# Fitting a minibinder to a probable cyclic nucleotide binding protein

How do two helices cover a long, oily surface dotted with polar and charged groups? Burying hydrocarbon generally helps proteins associate, but side chains must fit, and polar groups taken out of water need new partners. This site, on a probable cyclic nucleotide binding protein from Zetaproteobacteria, poses that problem for a 72-residue minibinder.

Target: MTTDSDDNRLNRIWSRPFRKKVAWVEEATRLCLDHCLFEGIAERSVQHIVSHMHPRTYQRGEVIFEMAHAGASAMLILDGEVLIMADTVELTRLHHGDIFGEVSLATPLPRTAQAIASKDCRLVFFLRSDMDEWIERRPREASHFLINLSTMLAERLMERNLEVIETASPLDDS

Starting binder: SKEKIEELKRKVFESDEIAAQLYSVLDKLMQVLIEDESLGGDLREAREKIRDFVKSALKLQKEKNEVVKKLQ

Here is the predicted structure of the unmutated complex.
């Protein structure tokens, strides 16, 4: 058995910058740094968390997750388009740099919508187990993420409630 | 205006879902902060800002519920 092949493989695994999968980690890190969920978290910390995430591809038409199923991951969109559906109603379309499914990182609540790849997609999965490990190892940073998530949900709630009040005002005119 | 009533029902349902999500995430955050009391001091300013903002959002939720109740 020659050692040349084994030596090259060890070099590829151990210390070569090219083997760090720099391209997708760098790409995903830049997108996360621009995302409100990671606001106030140091770049090196975001890069570290991203390096533990899980890249995955979807073909157009594939279902990413179903409504009412247990969720355990968030997804960052590197490329493509994701359609969010409730039954037959299109709720929104998500694109490059968007994150979805993020509530499942912190809560056992089931998915509130279906997610479908409406184009070929490159996604990066952040698992609840990765979030739990982050909480355990770096609770200050993870708490900052949870604070950002709470803020984002509160903003969504305010916006939706203002819409409800605005919609209801003409009906209350009687 | 039947279209408006159905639109209202959908928006109310979506609002209630977001509220449940927010409560669930806040519960998780509280569990983390209680387990490590040192975090409370280090994150105090951020926590106070988010608490005030979340409280405003939940107050608006209650106002929304009162408006919806009047239409029933």
């Amino acid at each position: 058995m020659t050692t040349d092949s084994d030596d090259n493989r060890l070099n590829r695994i151990w210390s070569r910058p090219f083997r760090k999968k720099v391209a997708w980690v760098e790409e995903a890190t830049r997108l996360c740094l621009d995302h409100c969920l990671f606001e106030g978290i140091a770049e090196r910390s975001v890069q570290h968390i991203v390096s533990h995430m899980h890249p995955r591809t979807y073909q157009r038409g594939e279902v990413i997750f179903e409504m009412a199923h247990a969720g355990a991951s968030a997804m960052l969109i590197l490329d493509g388009e994701v359609l969010i559906m409730a039954d037959t109603v299109e709720l929104t379309r998500l694109h490059h740099g968007d994150i979805f499914g993020e509530v499942s990182l912190a809560t056992p609540l089931p998915r509130t919508a279906q997610a479908i790849a409406s184009k070929d997609c490159r996604l990066v999965f952040f698992l609840r187990s990765d979030m739990d490990e982050w909480i355990e190892r770096r609770p200050r940073e993870a708490s900052h993420f949870l604070i950002n998530l709470s803020t984002m949900l509160a903003e969504r709630l305010m916006e939706r409630n203002l819409e409800v009040i605005e919609t209801a005002s003409p009906l209350d005119d009687s | 205006s039947k279209e408006k009533i159905e639109e209202l029902k959908r928006k109310v349902f979506e609002s209630d879902e977001i509220a449940a999500q927010l409560y669930s995430v806040l519960d998780k955050l509280m569990q983390v902060l209680i387990e490590d009391e040192s975090l409370g001091g280090d994150l105090r300013e951020a926590r106070e800002k988010i608490r005030d903002f979340v409280k405003s959002a939940l107050k608006l939720q209650k106002e929304k519920n009162e408006v919806v109740k009047k239409l029933q």

All structures and outcomes here are computational predictions, not experimental measurements. Each candidate is compared with the parent sequence, the best design so far. Residues named with numbers above 72 are the target's; the rest are the binder's.

## Leucine 22 to glutamine, valine 32 to threonine

Q: In the first helix, Leu22 rests against Ser150, Leu153 and Ala154, and Val32 against Ile135. What happens when both become polar?

A: The calculation strongly disfavors the candidate, and the parent stays. No reliable bound arrangement emerges. Burying glutamine's amide is a plausible cost, though threonine may contribute.

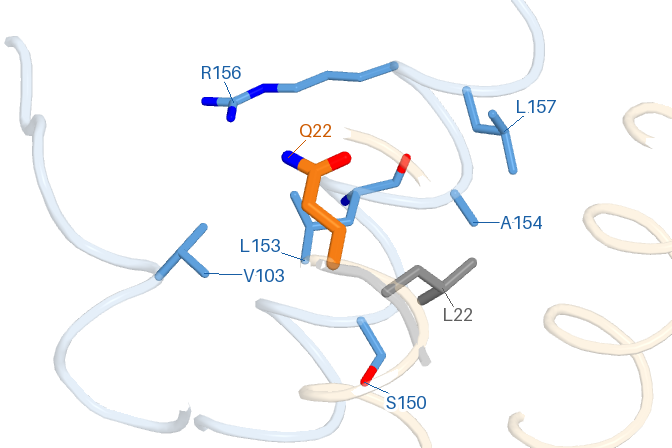
Leucine 22 to glutamine, overlaid on the parent's pose near Ser150, Leu153 and Ala154, with the old side chain gray, the new orange and the target blue. Dashes in these pictures mark polar contacts in a single prediction; the text goes by what most predictions agree on, which may be fewer bonds.

## Isoleucine 18 to alanine, leucine 29 to tyrosine, lysine 64 to asparagine

Q: Ile18 touches Arg156 and Leu157; Leu29 touches Ser143, Leu146 and Ile147; second-helix Lys64 touches Asn161, Val164 and Ile165. How do the replacements fare?

A: The modelled interface deteriorates sharply, so none is kept. Tyr29 and Asn64 hydrogen-bond to the target backbone but leave Ile147 and Ile165 respectively. Ala18 loses Arg156, and Glu14 its salt bridge to Arg160. The new bonds apparently cannot offset these losses.

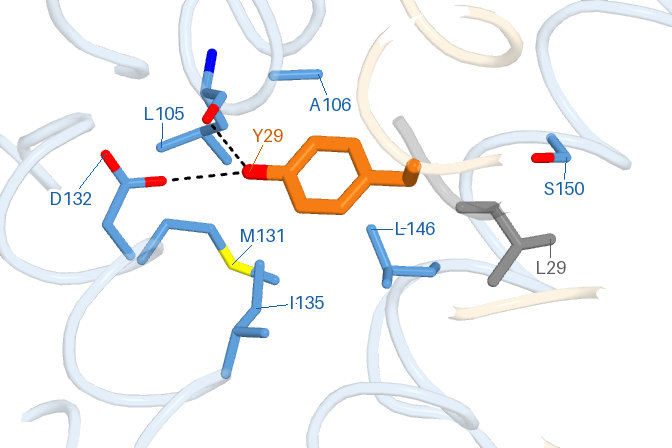
Leucine 29 to tyrosine, beside Leu105, Ala106, Ile135 and Leu146.

## Aspartate 36 to asparagine, glutamine 61 to histidine, glutamate 66 to alanine

Q: Loop residue Asp36 grazes Pro139, Gln61 hydrogen-bonds to Asn161, and Glu66 has no lasting partner. What is the effect?

A: The modelled interaction gets stronger, and this becomes the parent sequence. His61 keeps the hydrogen bond while lying against Leu157 and Asn161, Asn36 settles onto Pro139, and Ala66 stays clear. Added packing with the polar bond preserved may explain the gain, though no change is isolated.

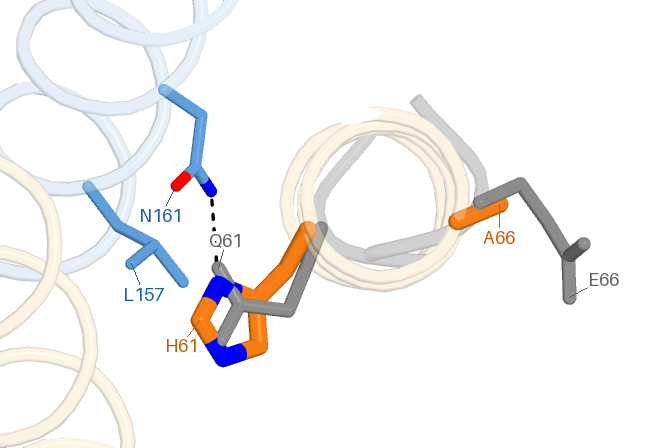
Glutamine 61 to histidine and glutamate 66 to alanine, with Leu157 and Asn161.

## Leucine 33 to valine, phenylalanine 53 to tryptophan, lysine 64 to glutamine

Q: Leu33 brushes Ser143, Phe53 covers Thr151, Ala154, Glu155 and Met158, and Lys64 spans Asn161, Val164 and Ile165. How does this combination do?

A: The predicted effect is negative, and the parent stands. Val33 loses touch, Trp53 leaves Thr151 and Met158, and Gln64 retains only Val164. The larger ring may fit poorly.

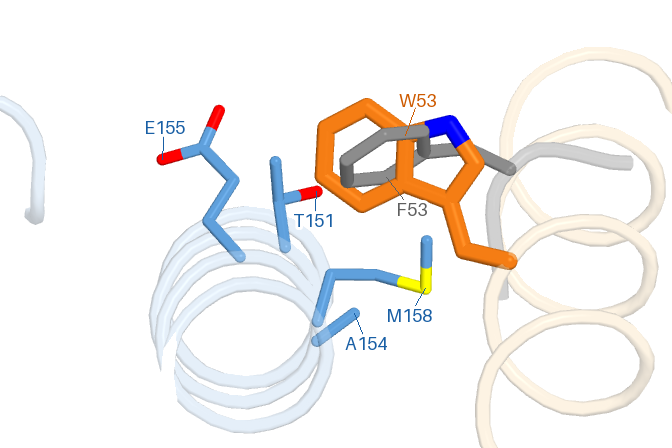
Phenylalanine 53 to tryptophan, near Thr151, Ala154, Glu155 and Met158.

## Valine 32 to glutamine, leucine 60 to serine

Q: Val32 meets Ile135, while Leu60 sits among Met158, Asn161, Leu162 and Ile165. What do polar side chains do here?

A: The modelled interaction is essentially unchanged, and neither is adopted. Gln32 still meets Ile135, and Ser60 trades packing for a hydrogen bond to Asn161, perhaps evenly. This tolerance points suspicion for the earlier large setback toward Gln22.

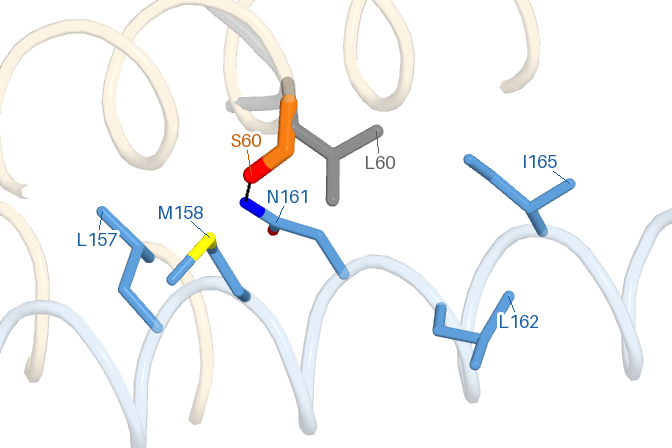
Leucine 60 to serine, near Met158, Asn161, Leu162 and Ile165.

## Valine 25 to arginine, phenylalanine 53 to lysine

Q: Val25 nestles against Ala106, Leu149 and Leu153, and Phe53 lies between Thr151 and Met158. What follows from adding positive charges?

A: The modelled interaction gets weaker, so both are dropped. Lys53 forms a salt bridge with Glu155 but leaves Ala154 and Met158. Arg25 exchanges Leu153 for Leu146. Placing charge in these oily surroundings probably costs more than the bridge returns.

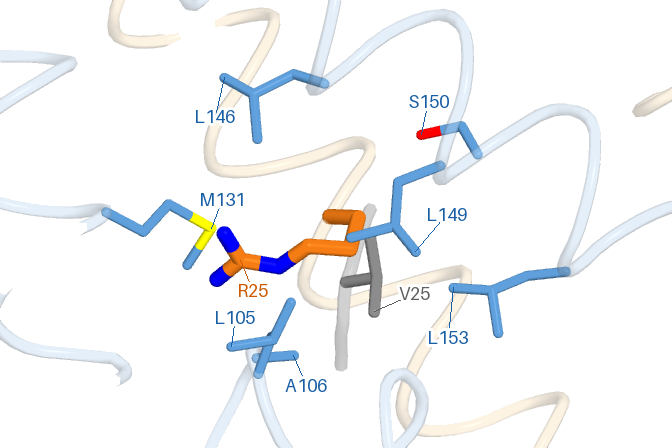
Valine 25 to arginine, among Ala106, Leu146, Leu149 and Leu153.

## Leucine 8 to threonine, alanine 19 to isoleucine

Q: Leu8 contacts Val164, Thr167 and Ala168, and Ala19 contacts Leu157. What if one shrinks and the other grows?

A: The predicted effect is neutral, leaving the parent in place. Thr8 only skims the target, while Ile19 keeps Leu157. Both positions may be forgiving, or the effects may cancel.

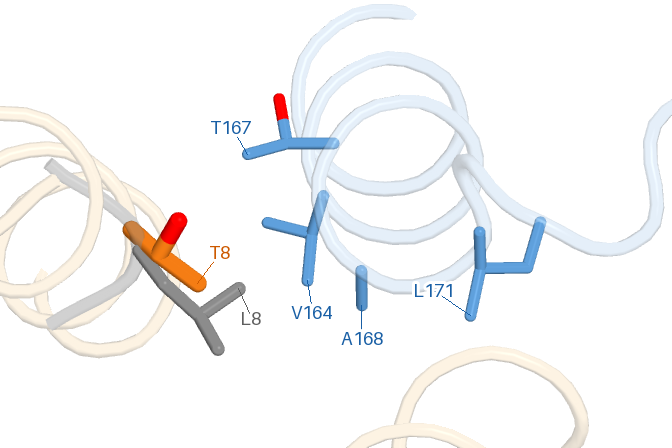
Leucine 8 to threonine, facing Val164, Thr167 and Ala168.

## Valine 32 to leucine, leucine 60 to tryptophan, lysine 64 to isoleucine

Q: Val32 touches Ile135, while Leu60 and Lys64 share Asn161 and Ile165. How does extra hydrophobicity fare?

A: The calculation disfavors it, and it is discarded. Leu32 adds Pro139, Ala142 and Ser143, and Ile64 keeps lysine's partners. However, Trp60 loses Met158 and Asn161, and Leu71 leaves Ala168 and Asp172. Bulk may unseat the second helix.

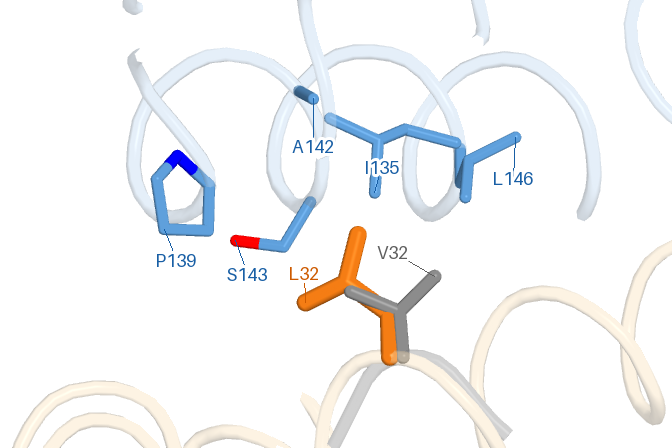
Valine 32 to leucine, with Ile135, Pro139, Ala142 and Ser143.

## Alanine 57 to lysine, leucine 60 to methionine, lysine 64 to proline

Q: Ala57 faces Ala154 and Met158, and Leu60 and Lys64 continue the contact through Ile165. How does this stretch respond?

A: The modelled interaction gets much weaker; the parent remains. Lys57 loses Ala154, Met60 hardly engages, and Pro64 makes no lasting contact. Proline, lacking a backbone NH, may disrupt the helix, while lysine may crowd alanine's spot.

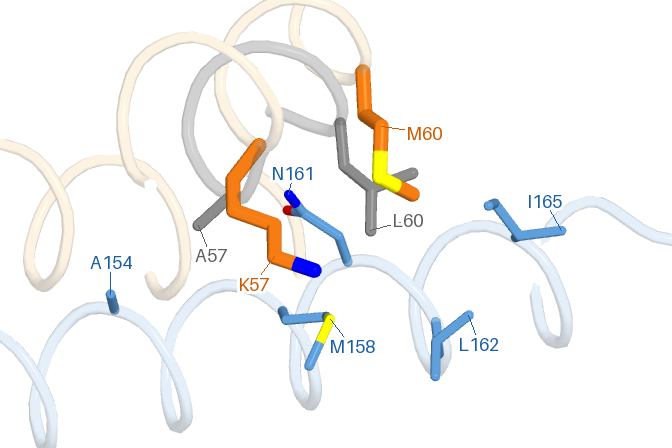
Leucine 60 to methionine and alanine 57 to lysine, near Ala154, Met158 and Ile165.

## Alanine 19 to histidine, valine 25 to methionine, lysine 64 to tyrosine

Q: Ala19 meets Leu157, Val25 meets Ala106, Leu149 and Leu153, and Lys64 meets Asn161, Val164 and Ile165. What does enlarging them do?

A: The predicted effect is strongly negative, and nothing carries forward. Each keeps its partners, and Met25 adds Thr107 and Ser150, although His61 leaves Leu157. Crowding is possible, but the contacts do not explain so large a decline.

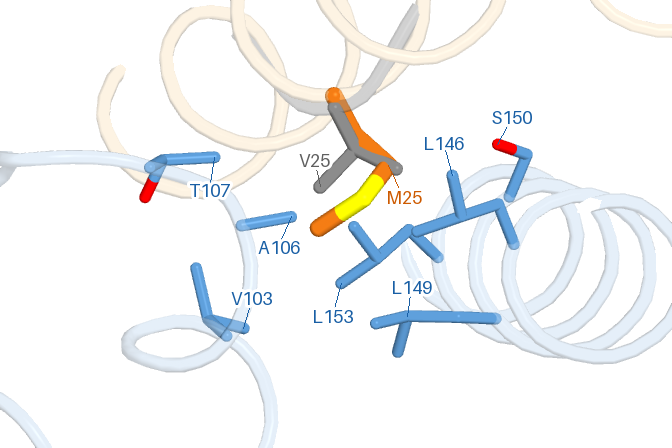
Valine 25 to methionine, among Ala106, Thr107, Leu149 and Leu153.

## Leucine 26 to alanine, phenylalanine 53 to leucine

Q: Leu26 grazes Ser150, and Phe53 covers Thr151, Ala154, Glu155 and Met158. What happens on trimming both?

A: The modelled interface holds level, and the parent is retained. Ala26 still grazes Ser150, while Leu53 keeps Thr151 and Ala154. The aromatic ring seems dispensable.

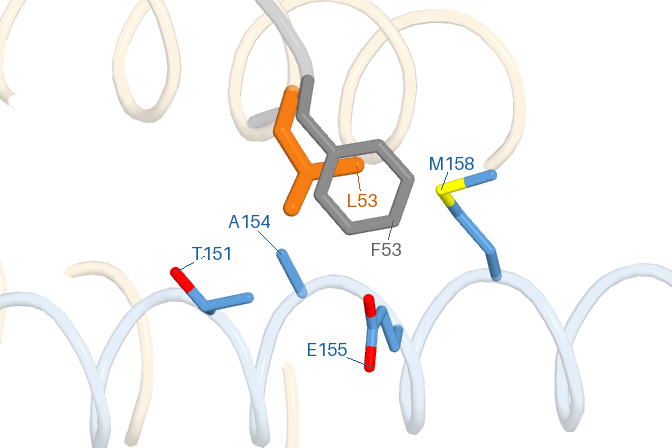
Phenylalanine 53 to leucine, beside Thr151, Ala154 and Met158.

## Leucine 29 to isoleucine, phenylalanine 53 to leucine

Q: Leu29 lies against Ser143, Leu146 and Ile147. What if it changes shape while leucine again replaces the ring over Ala154?

A: The calculation has no clear preference, so the parent stays. Leu53 touches Thr151, Ala154 and Glu155. Ile29 gives up Ser143 but holds Leu146 and Ile147, probably the more important partners.

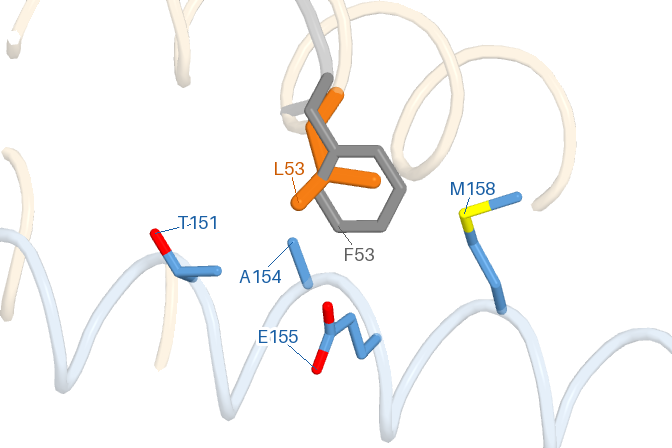
Phenylalanine 53 to leucine, with Thr151, Ala154 and Glu155.

## Aspartate 42 to glutamate, leucine 60 to valine

Q: In the second helix, Asp42 forms a salt bridge with Arg140, and Leu60 touches Met158, Asn161, Leu162 and Ile165. Do these length changes matter?

A: Predicted binding barely moves, and neither is kept. Glu42 preserves the bridge, and Val60 holds Met158 and Leu162. Retaining each side chain's chemistry appears sufficient.

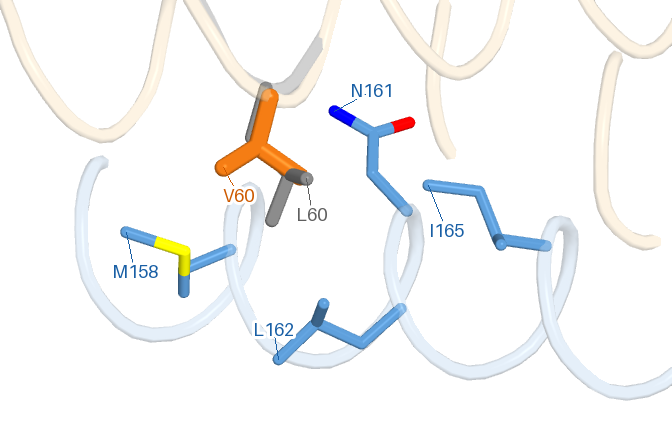
Leucine 60 to valine, near Met158 and Leu162.

## Isoleucine 18 to tryptophan, phenylalanine 53 to threonine

Q: Ile18 now touches Leu153, Arg156, Leu157 and Arg160, while Phe53 spans Thr151 to Met158. What comes of redistributing bulk?

A: The predicted effect is negligible, and the parent continues. Trp18 keeps its partners except Leu153, while Thr53 makes only glancing contact. The flexible arginines may make room for the ring.

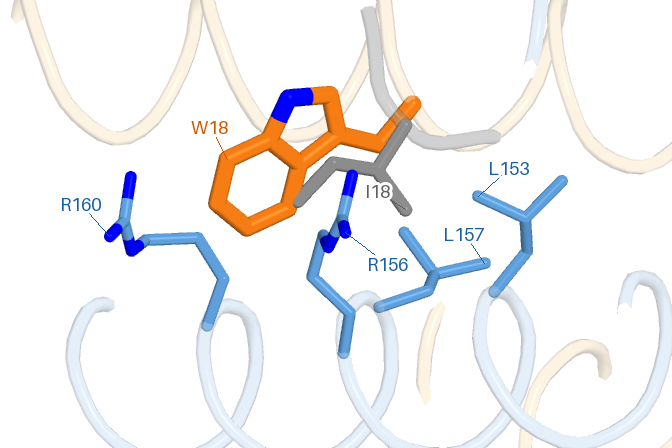
Isoleucine 18 to tryptophan, beside Arg156, Leu157 and Arg160.

## Serine 1 to asparagine, lysine 11 to histidine, serine 24 to alanine

Q: Ser1 has no regular partner, Lys11 touches Glu163 and hydrogen-bonds to Thr167, and Ser24 meets Thr107 and Leu109. What is the result?

A: The modelled interaction stays about the same; none is adopted. Asn1 remains free, His11 switches to Arg160, and Ala24 keeps serine's partners. The Thr167 bond seems replaceable.

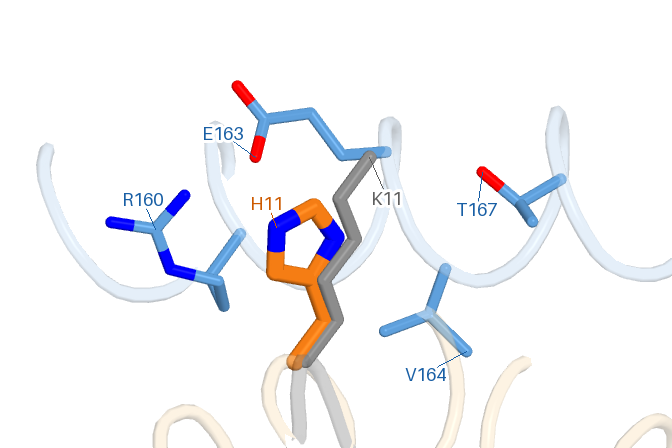
Lysine 11 to histidine, near Arg160, Glu163 and Thr167.

## Glutamate 14 to tryptophan, lysine 64 to threonine

Q: Glu14 pairs with Arg160, and Lys64 lies along Asn161, Val164 and Ile165. What does removing both charges do?

A: The calculation finds little difference, and the parent stands. Trp14 exchanges the salt bridge for contact with Ala86, and Thr64 retains lysine's partners. Neither charge appears essential.

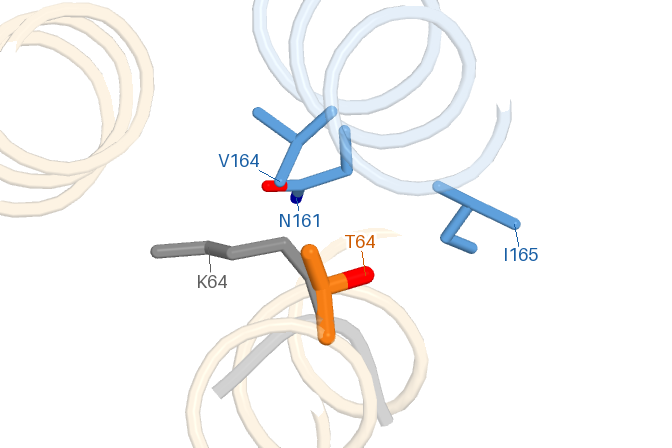
Lysine 64 to threonine, against Asn161, Val164 and Ile165.

## Isoleucine 50 to leucine, phenylalanine 53 to isoleucine

Q: Ile50 touches Ile147 and Thr151, a helical turn from Phe53 on Thr151, Ala154, Glu155 and Met158. How does reshaping both fare?

A: The modelled interface improves, giving a new parent sequence. Leu50 adds Ser150, Ile53 concentrates on Ala154 and Met158, and Leu43 and Ala46 reach Ile147. The helix may seat more closely. Leucine and threonine at 53 came in neutral candidates, so ring removal alone is an unlikely explanation.

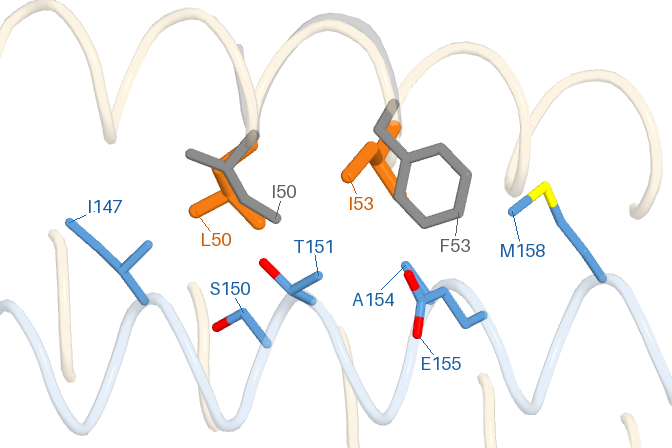
Phenylalanine 53 to isoleucine and isoleucine 50 to leucine, along Ile147, Ser150, Ala154 and Met158.

## Arginine 47 to phenylalanine, serine 56 to aspartate

Q: Arg47 skims Ile147, and Ser56 skims Met158. What does different chemistry do here?

A: The predicted effect is neutral, and neither is retained. Both replacements stay at the margin, probably too peripheral to matter.

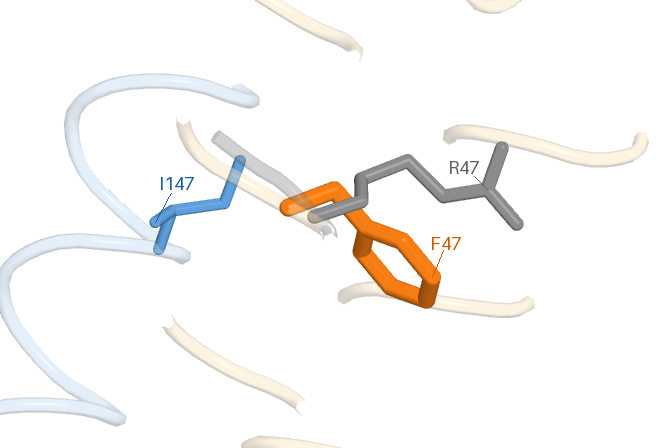
Arginine 47 to phenylalanine, near Ile147.

## What this target wants from a binder

The best design carries aspartate 36 to asparagine, isoleucine 50 to leucine, phenylalanine 53 to isoleucine, glutamine 61 to histidine and glutamate 66 to alanine. Its modelled interaction is much stronger than the starting binder's, and its interface is confidently predicted.

Final binder: SKEKIEELKRKVFESDEIAAQLYSVLDKLMQVLIENESLGGDLREAREKLRDIVKSALKLHKEKNAVVKKLQ

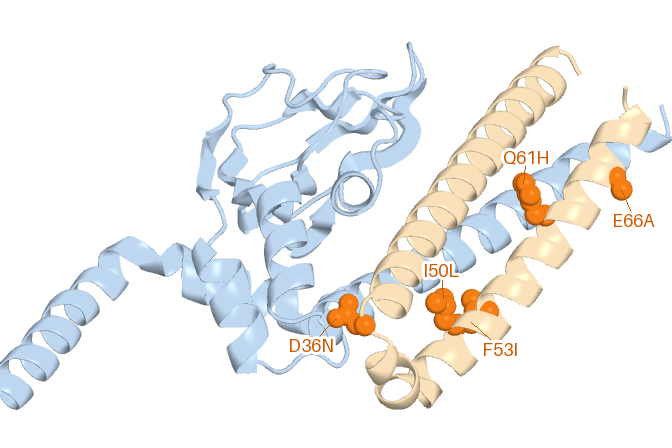
The final complex, with the target pale blue, the binder pale orange and side chains that differ from the start as orange spheres.

Changes came in groups, so individual preferences are inferences. The predictions favor aliphatic side chains along the target helix from Leu146 to Met158: Leu22, compact Val25 and leucine or isoleucine at 29 on one side, and Leu50, Ile53 and small Ala57 on the other. Position 18 appears to need a substantial hydrophobic group over Leu157.

Around that core, they favor His61, which both packs and hydrogen-bonds at Asn161, together with Asn36 against Pro139. Either acid at 42 pairs with Arg140. Position 60 tolerates smaller residues, and lysine or threonine suits 64.

The calculations argue against polarity at 22, long side chains at 25 or 57, tyrosine at 29, lysine at 53, tryptophan at 53 or 60, and proline in the second helix. They favor a close hydrophobic fit over extra bulk or polar bonds gained at its expense.